The target is a glyoxalase/fosfomycin resistance/dioxygenase domain-containing protein from Bacteroidota.

Target sequence: MGFKLNPGNNVYIMLQPDTRKETKQLFDALAKGGVVEQDLQDMFWGDYYGSCKDKFGVQWMFNCTEKK

Starting binder sequence: SNSLLYDIALYLNRLINLAVKAKDIRAIIFGRLPGGFVEVTILFKKDISEDKLEENERRIVDLLEEHGIKPFDPYADGAIVIFEVAIEDFRFLQ

Modelled complex:
């Protein structure tokens, strides 16, 4: 890899899709067989946000700024 | 209950989206490093110009410093911005 990555430590990967529809599709796909940590919801700062741990233990965050 | 890394990641994501256009960002990777640091890797859209990438890096650095968070070793190339932040700068989150 051309940059520092330490996979032996705690890692979060945040995806920022352009649309709410894509965000939900990715969230549902990655959460399948895993653990929902925070359901996708509208946050007080205006973003559509959620988080999950997938079936392999990878920690994902999802942030979408498309307005409702 | 959220981990400290989770809280730092969420806070940084909000600041980064205030500093640059959200539509330019594809992903952000937050990784805990030894010594009390977090490595932040921002992946922008593939077609971002070098001038815009450097502008985004500068806007992110400036906004973080405005909020008392010092980015170390900022680097911008190939649609990527990378820097490290000290976990101690986020004591206010606890």
């Amino acid at each position: 890899m051309g940059f520092k990555l330490n996979p032996g430590n705690n890692v979060y990967i945040m995806l920022q899709p352009d649309t709410r529809k894509e965000t939900k599709q990715l969230f549902d796909a990655l959460a399948k067989g895993g653990v929902v940590e925070q359901d996708l919801q509208d946050m007080f700062w205006g973003d559509y946000y959620g988080s999950c741990k997938d079936k392999f233990g990878v920690q994902w965050m999802f942030n979408c700024t498309e307005k409702k | 209950s959220n981990s400290l890394l989770y809280d730092i990641a969420l806070y940084l994501n909000r600041l980064i989206n205030l500093a640059v256009k959200a539509k330019d960002i594809r992903a952000i990777i937050f990784g805990r490093l030894p010594g009390g640091f977090v490595e932040v890797t921002i992946l922008f859209k593939k077609d971002i110009s070098e001038d815009k990438l450097e502008e985004n890096e500068r806007r992110i650095v400036d906004l973080l410093e405005e909020h008392g968070i010092k980015p170390f070793d900022p680097y911008a190339d190939g649609a990527i911005v990378i820097f490290e932040v000290a976990i101690e700068d986020f004591r206010f989150l606890q």

Every structure and every outcome in this talk came from computation; nothing was measured at the bench.

## Trial 1: R to L at position 26

The mutation was R to L at position 26, and its predicted effect on the binder's hold on the target was looser. In the starting design, R26 sat at the beginning of the binder's first strand, where its backbone paired with the backbone of the target's Q16. With L there, the binder was modelled in a different pose, and L26 ended up only lightly touching the target's N10, V11 and Y12. Leucine gives up arginine's positive charge, which may have mattered, but the contacts don't show why the whole pose moved. The starting design stayed the best.

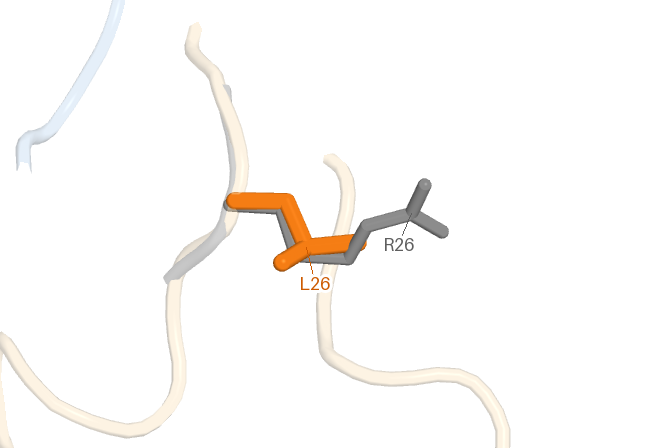
Close-up of R to L at position 26, with the old side chain in gray and the new one in orange, the old binder laid onto the new pose; no target residue is close enough to be drawn. The close-ups each come from a single predicted structure, whose polar contacts are dashed; the discussion ignores those that don't recur across predictions.

## Trial 2: R to N at position 14

Next came R to N at position 14, and the predicted affinity went down, by a large margin. R14 is on the binder's first helix, and its long side chain had been lying against the target's W45. For the N14 version, the model gave no binding pose that could be trusted, so there were no new contacts to compare. Asparagine is shorter and uncharged, so it probably couldn't replace what arginine offered that tryptophan. The starting design was kept again.

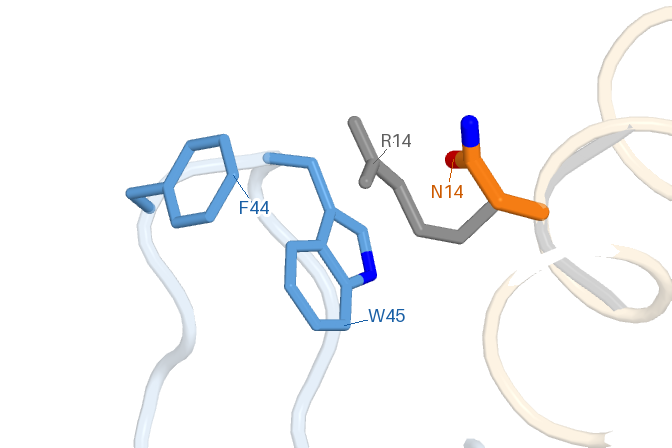
Close-up of R to N at position 14, the variant laid onto the earlier design's pose, with the target's F44 and W45.

## Trial 3: G to E at position 31

The binder carrying G to E at position 31 was predicted to outperform the best design so far. Position 31 is in the binder's first strand. G31 has no side chain, and it had made only slight contact with the target's N10 and V11. E31 was modelled resting against V11. The likely gain is simply that there was now a side chain to cover that spot. This mutation was carried forward, so every later trial was built on a binder with E31.

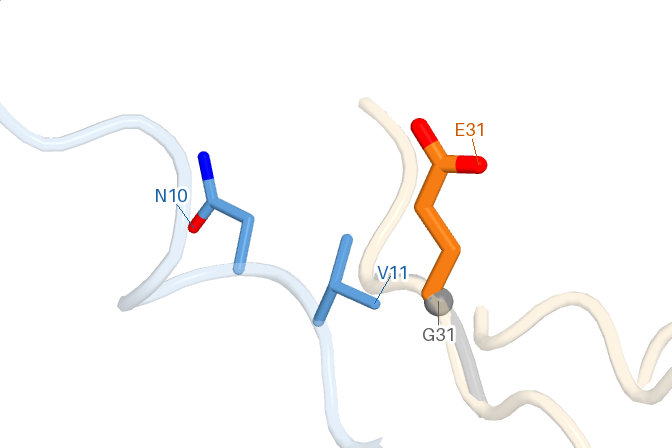
Close-up of G to E at position 31, with the target's N10 and V11.

## Trial 4: N to E at position 13

The mutation was N to E at position 13, on the first helix, and the predicted hold on the target became much looser. N13 had been in contact with the target's M14. In the E13 version the binder was modelled in a different pose, with E13 against V11 instead. Glutamate brings a negative charge, and a plausible reading is that the charge was unwelcome beside a greasy methionine. The best design so far kept its N13.

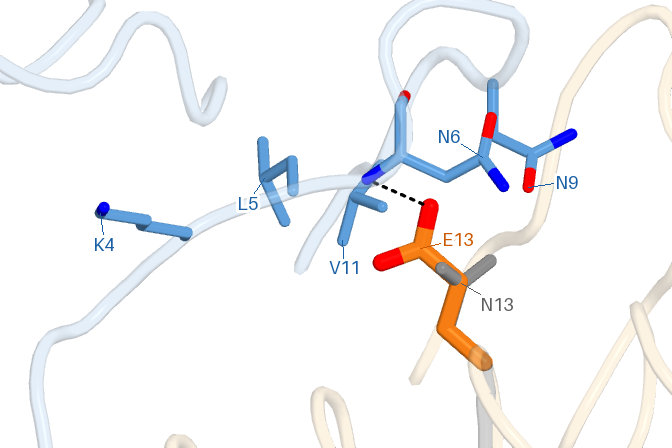
Close-up of N to E at position 13, the old binder laid onto the new pose, with the target's K4, L5, N6, N9 and V11.

## Trial 5: Y to V at position 6

For Y to V at position 6, the predicted affinity was down. Y6, on the first helix, was a busy residue: it lay against the target's Y12, Y49 and M61, and it hydrogen-bonded to Q38 and Y49. V6 kept only the contact with Y12. Valine is small and has no hydroxyl, so it could neither fill the same space nor make those hydrogen bonds, which probably explains the loss. Further along the binder, A22 and I25 also lost their contacts with the target's Q16 and T65. The best design so far was unchanged.

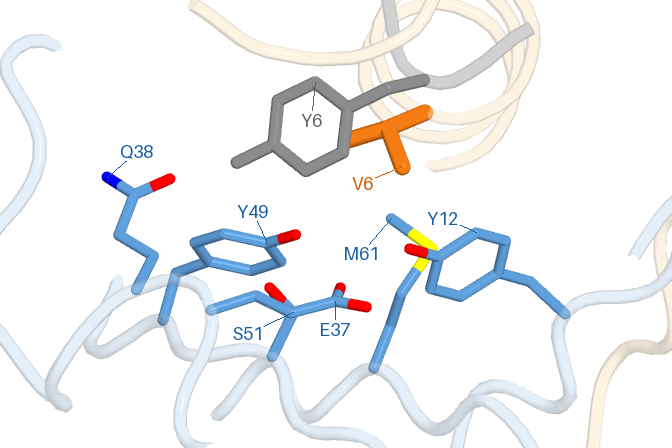
Close-up of Y to V at position 6, with the target's Y12, E37, Q38, Y49, S51 and M61.

## Trial 6: R to I at position 32

The binder with R to I at position 32 was predicted to match the best design so far. R32 is in the first strand, where its backbone paired with the backbone of the target's N10 and its side chain touched the same residue. I32 did both of those things too. The backbone pairing doesn't depend on which side chain is present, and that may be why a charged residue and a greasy one came out level. With no gain, the mutation wasn't carried forward, and R32 stayed.

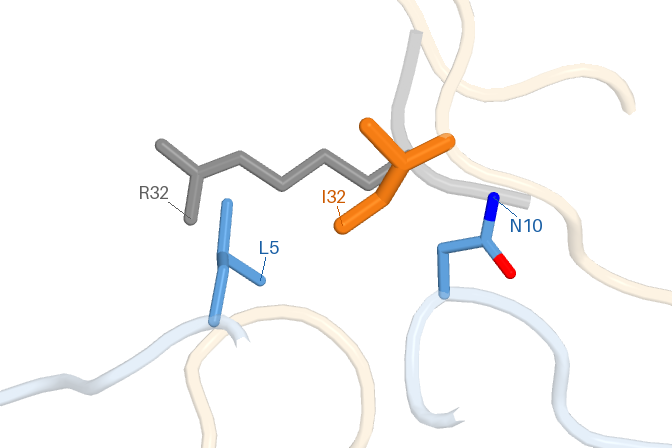
Close-up of R to I at position 32, with the target's L5 and N10.

## Trial 7: F to M at position 30

Here the mutation was F to M at position 30, and the predicted effect was a looser hold. F30 is in the middle of the first strand. Its backbone paired with that of the target's Y12, and its ring lay against the Y12 side chain. M30 kept the backbone pairing but lost the side-chain contact. Methionine is greasy but has no ring, so the aromatic contact with Y12 was probably the part that counted. F30 stayed in the best design so far.

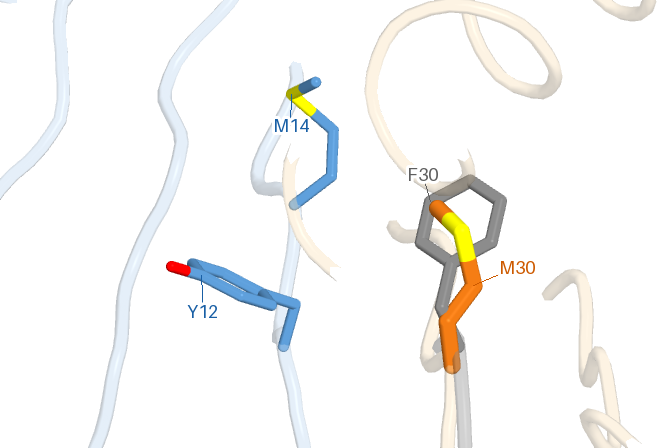
Close-up of F to M at position 30, with the target's Y12 and M14.

## Trial 8: R to N at position 14

This was R to N at position 14 again, now in the binder carrying E31, and the predicted affinity was once more far down. This time there was a pose to look at. R14 had lain against the target's W45, while N14 only grazed it. The backbone hydrogen bond from the binder's A22 to the target's Q16 disappeared as well. The shorter side chain probably left W45 poorly covered, which fits the earlier result. R14 was kept.

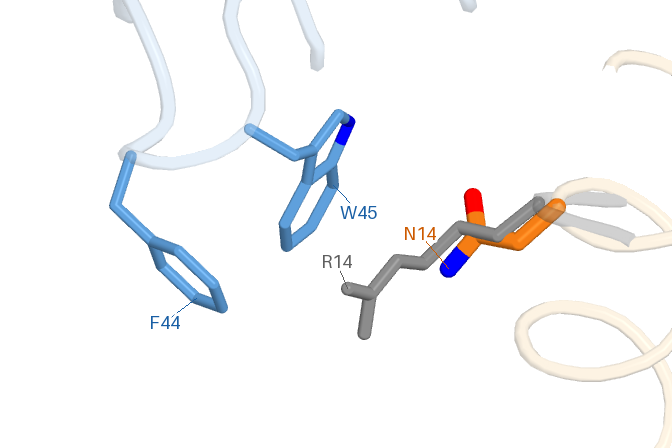
Close-up of R to N at position 14 in the binder carrying E31, with the target's F44 and W45.

## Trial 9: F to I at position 30

The binder carrying F to I at position 30 was predicted to underperform the best design so far, and by a lot. F30 had its ring against the target's Y12, and its backbone paired there too. For I30, the model offered no pose worth trusting, so the contacts can't say what went wrong. Isoleucine, like methionine, is greasy without being aromatic, and losing the ring is again the likeliest reason. F30 remained.

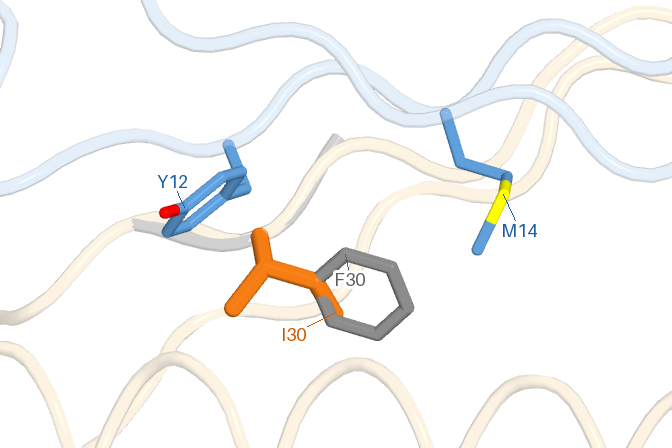
Close-up of F to I at position 30, the variant laid onto the earlier design's pose, with the target's Y12 and M14.

## Trial 10: Y to I at position 6, N to D at position 17, F to W at position 30, E to A at position 31

Four mutations went in together: Y to I at position 6, N to D at position 17, F to W at position 30 and E to A at position 31. The predicted hold became much looser. I6 still touched the target's Y12 and M61, but the contact with Y49 and the hydrogen bonds were gone. D17 lost N17's hydrogen bond to the target's Q16 and put a negative charge near the target's D47. W30 kept its place on Y12 and also reached M14. A31 made little of E31's contact with V11. The two like charges probably didn't help, but the trial can't divide the blame among the four. The best design so far stood.

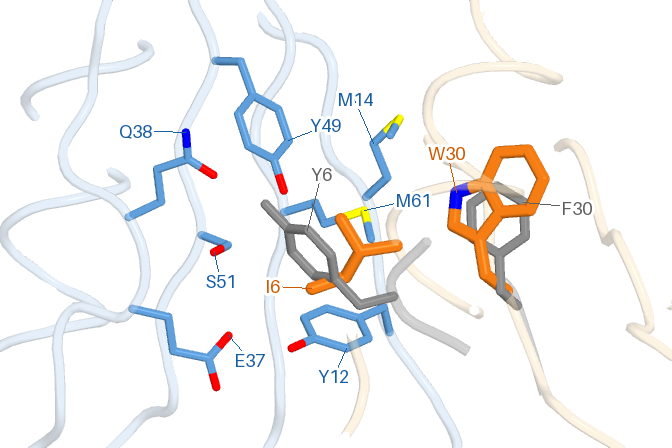
Close-up of Y to I at position 6 and F to W at position 30, with the target's Y12, M14, E37, Q38, Y49, S51 and M61.

## Trial 11: R to T at position 14, A to L at position 22, A to E at position 27, I to V at position 28

This set was R to T at position 14, A to L at position 22, A to E at position 27 and I to V at position 28, and the predicted affinity was far down. Before the change, R14 lay on the target's W45, A22 held Q16 through its backbone and touched T65, A27 made light contact with M14 and L15, and I28 paired backbone to backbone with M14. Afterwards there was no reliable pose, so none of the four can be judged singly. T14 is, like N14, shorter than arginine and uncharged, which may have contributed. Nothing was carried forward.

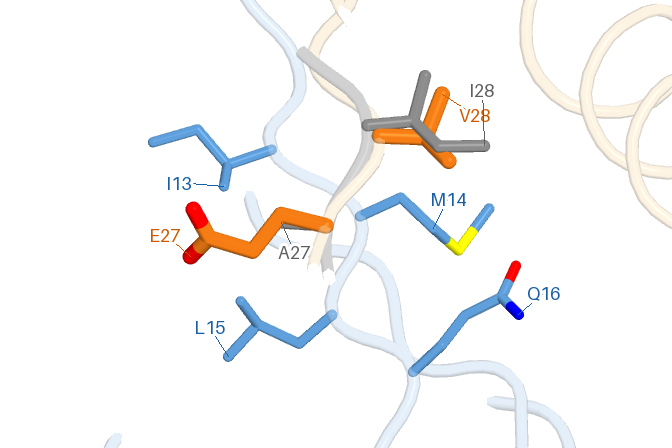
Close-up of I to V at position 28 and A to E at position 27, the variant laid onto the earlier design's pose, with the target's I13, M14, L15 and Q16.

## Trial 12: I to V at position 25

The binder with I to V at position 25 was predicted to outperform the best design so far. Position 25 is in the loop just before the first strand, and both I25 and V25 touched the target's Q16. The visible difference was next door, where the binder's R26 now formed a salt bridge with the target's D18. That new pairing of opposite charges may account for the gain, though the link is only an inference. V25 joined E31 in the best design so far.

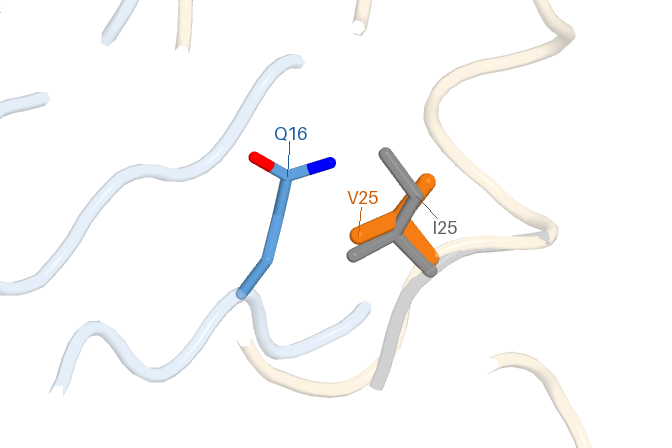
Close-up of I to V at position 25, with the target's Q16.

## Trial 13: Y to H at position 6, A to R at position 27, E to K at position 31, R to Y at position 32

The mutations were Y to H at position 6, A to R at position 27, E to K at position 31 and R to Y at position 32. Their combined effect was a predicted hold that was far looser. They replaced Y6 with its cluster of contacts on the target's Y12, Y49 and M61, A27 with its light touch on M14 and L15, E31 on V11, and R32 on N10. No dependable pose came back, so the contacts offer no explanation and no single mutation can be blamed. The best design so far held.

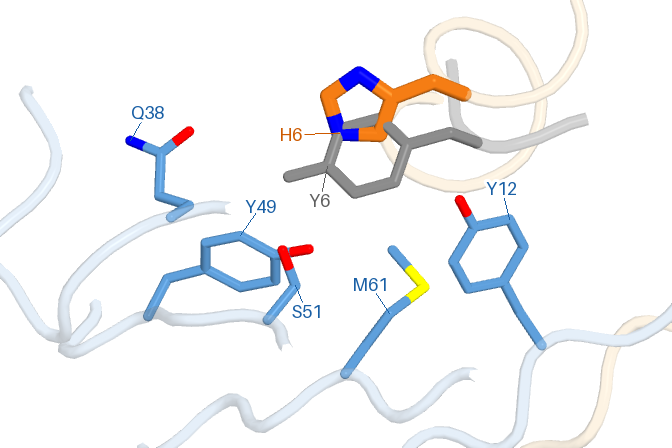
Close-up of Y to H at position 6, the variant laid onto the earlier design's pose, with the target's Y12, Q38, Y49, S51 and M61.

## Trial 14: L to M at position 5, N to T at position 17, A to V at position 27, I to V at position 28

With L to M at position 5, N to T at position 17, A to V at position 27 and I to V at position 28, the predicted affinity was down. M5 kept the target's Y12 but let go of N10 and V11. T17 only brushed Q16, where N17 had hydrogen-bonded. V27 gained a contact with L15. V28 kept its backbone pairing with M14 but lost the side-chain contact. A few new contacts appeared elsewhere, including one from the binder's S3 to Y12, yet A22's backbone bond to Q16 was lost. The losses seem to have outweighed the gains, with no way to say which mattered most. The best design so far didn't change.

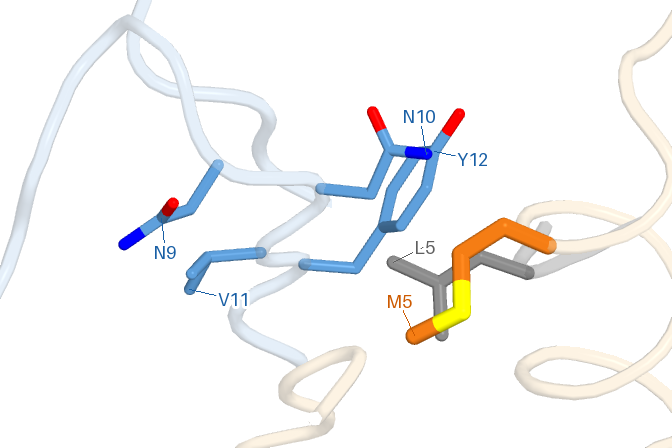
Close-up of L to M at position 5, with the target's N9, N10, V11 and Y12.

## Trial 15: N to A at position 13, A to P at position 22, I to M at position 28, R to Q at position 32

The binder carrying N to A at position 13, A to P at position 22, I to M at position 28 and R to Q at position 32 was predicted to outperform the best design so far. A13 gave up a hydrogen bond to the target's Q16 but stayed against M14. P22, M28 and Q32 kept the contacts of the residues they replaced: Q16 and T65, M14, and N10. Elsewhere, the binder's K45 gained a salt bridge with the target's D18, while R26 lost its own. The contacts barely explain the gain, and the four mutations can't be separated. All four were carried forward.

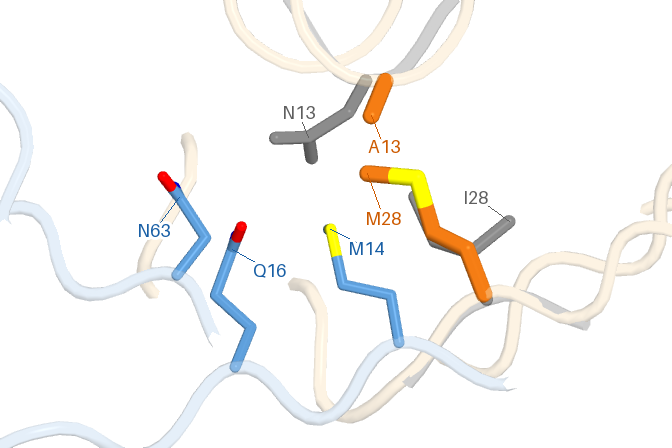
Close-up of I to M at position 28 and N to A at position 13, with the target's M14, Q16 and N63.

## Trial 16: E to D at position 31

The mutation was E to D at position 31, and the predicted hold was neither tighter nor looser. E31 had rested against the target's V11, and D31 did the same. The two side chains share a negative charge and differ by one carbon in length, so a near tie is unsurprising. E31 stayed in the best design so far.

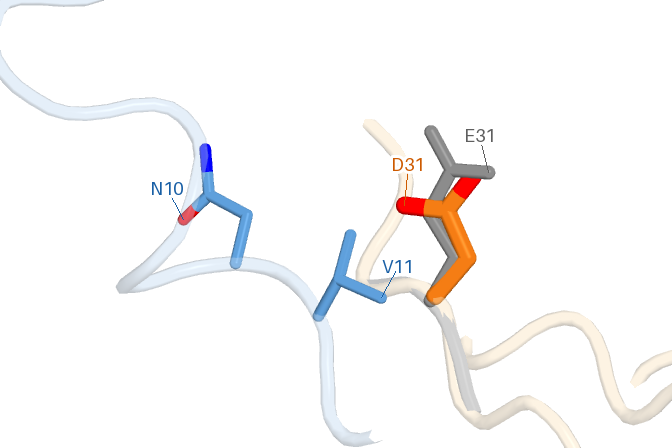
Close-up of E to D at position 31, with the target's N10 and V11.

## Trial 17: A to F at position 9, R to W at position 14, M to A at position 28, E to W at position 31

This group was A to F at position 9, R to W at position 14, M to A at position 28 and E to W at position 31, and the predicted affinity was far down. Oddly, all four new residues still touched the target: F9 on Y12 and M61, W14 on W45, A28 on M14 and W31 on V11. The losses were among their neighbours, as the binder's L5 came away from V11 and Y12, and L10 from M61. Three large aromatic side chains may have crowded the helix and strand, but that is a guess about the group. The best design so far was kept.

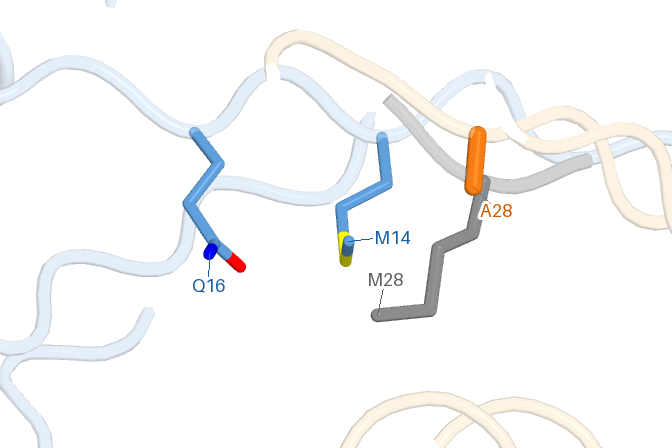
Close-up of M to A at position 28, with the target's M14 and Q16.

## Trial 18: L to I at position 5

The binder with L to I at position 5 was predicted to match the best design so far. L5, near the start of the first helix, touched the target's N10, V11 and Y12. I5 kept N10 and Y12 but not V11, while the binder's S3 gained a hydrogen bond to Y12 and Y6 regained M61. Leucine and isoleucine are equally greasy and the same size, which probably explains the tie. L5 stayed.

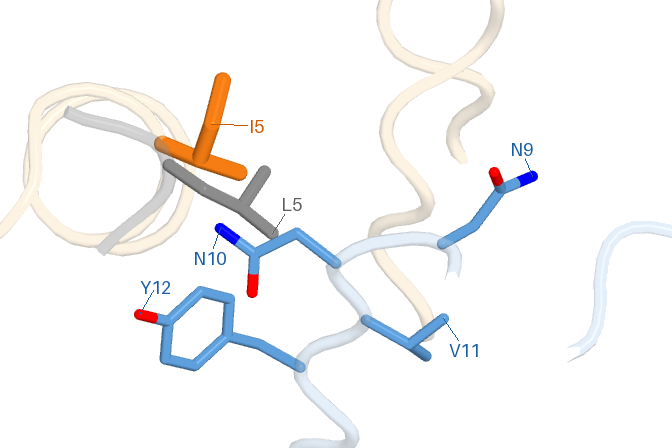
Close-up of L to I at position 5, with the target's N9, N10, V11 and Y12.

## Trial 19: F to K at position 30

The mutation was F to K at position 30, and the predicted hold was looser. The backbone pairing with the target's Y12 survived, but K30's side chain no longer lay against that tyrosine as F30's had. Lysine has a charge and no ring, so it probably made a poor partner there. F30 stayed, and the best design so far was still the one from trial 15.

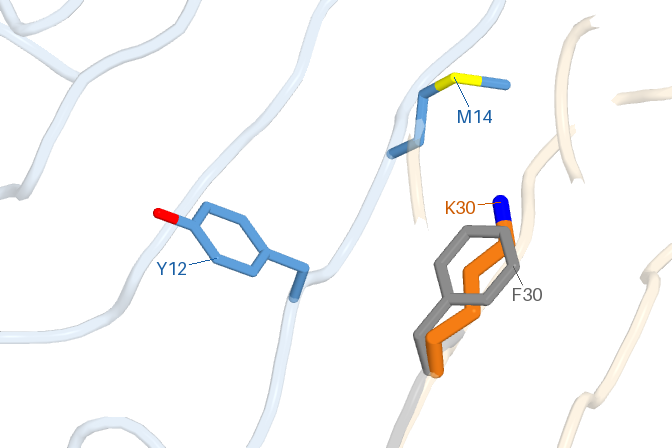
Close-up of F to K at position 30, with the target's Y12 and M14.

## Where the design ended up

That binder, the overall best, was predicted to bind far better than the starting design. It differed from the start by A13, P22, V25, M28, E31 and Q32.

Final binder sequence: SNSLLYDIALYLARLINLAVKPKDVRAMIFEQLPGGFVEVTILFKKDISEDKLEENERRIVDLLEEHGIKPFDPYADGAIVIFEVAIEDFRFLQ

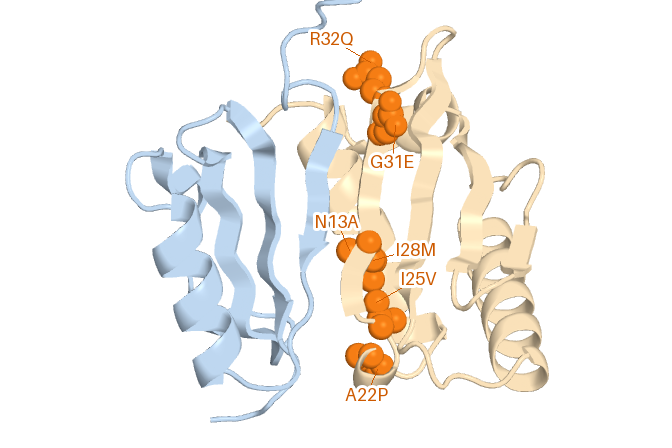
The whole final complex, with the target in pale blue, the binder in pale orange, and the side chains that differ from the start as orange spheres.

## What this target wants from a binder

The predictions favored a binder that lays one helix and one strand against the target, with a few positions doing most of the work.

On the strand, position 30 wanted phenylalanine against the target's Y12. Methionine, isoleucine and lysine all lost ground there on their own. Tryptophan lost only as part of a group, so it remains open.

On the helix, position 6 wanted tyrosine, which offers both a ring and a hydroxyl to the area around Y12 and Y49. Valine alone was worse, and isoleucine and histidine appeared only in losing groups. Position 14 wanted arginine over W45: asparagine was far worse both times. Position 5 wanted a greasy side chain, with leucine and isoleucine about equal. Position 13, beside M14, did badly with glutamate, while alanine was part of a winning group.

Position 31 gained from glutamate in place of glycine, and aspartate did as well. Position 32 was tolerant: isoleucine matched arginine, and glutamine came in with a winning group. In the loop, valine at position 25 was favored over isoleucine. At position 26, arginine was favored over leucine.

The things to avoid, then, are losing the ring at position 30, shrinking the side chains at positions 6 and 14, and placing a negative charge at position 13. Proline at position 22 and methionine at position 28 arrived together with other mutations, so their own worth is still unknown.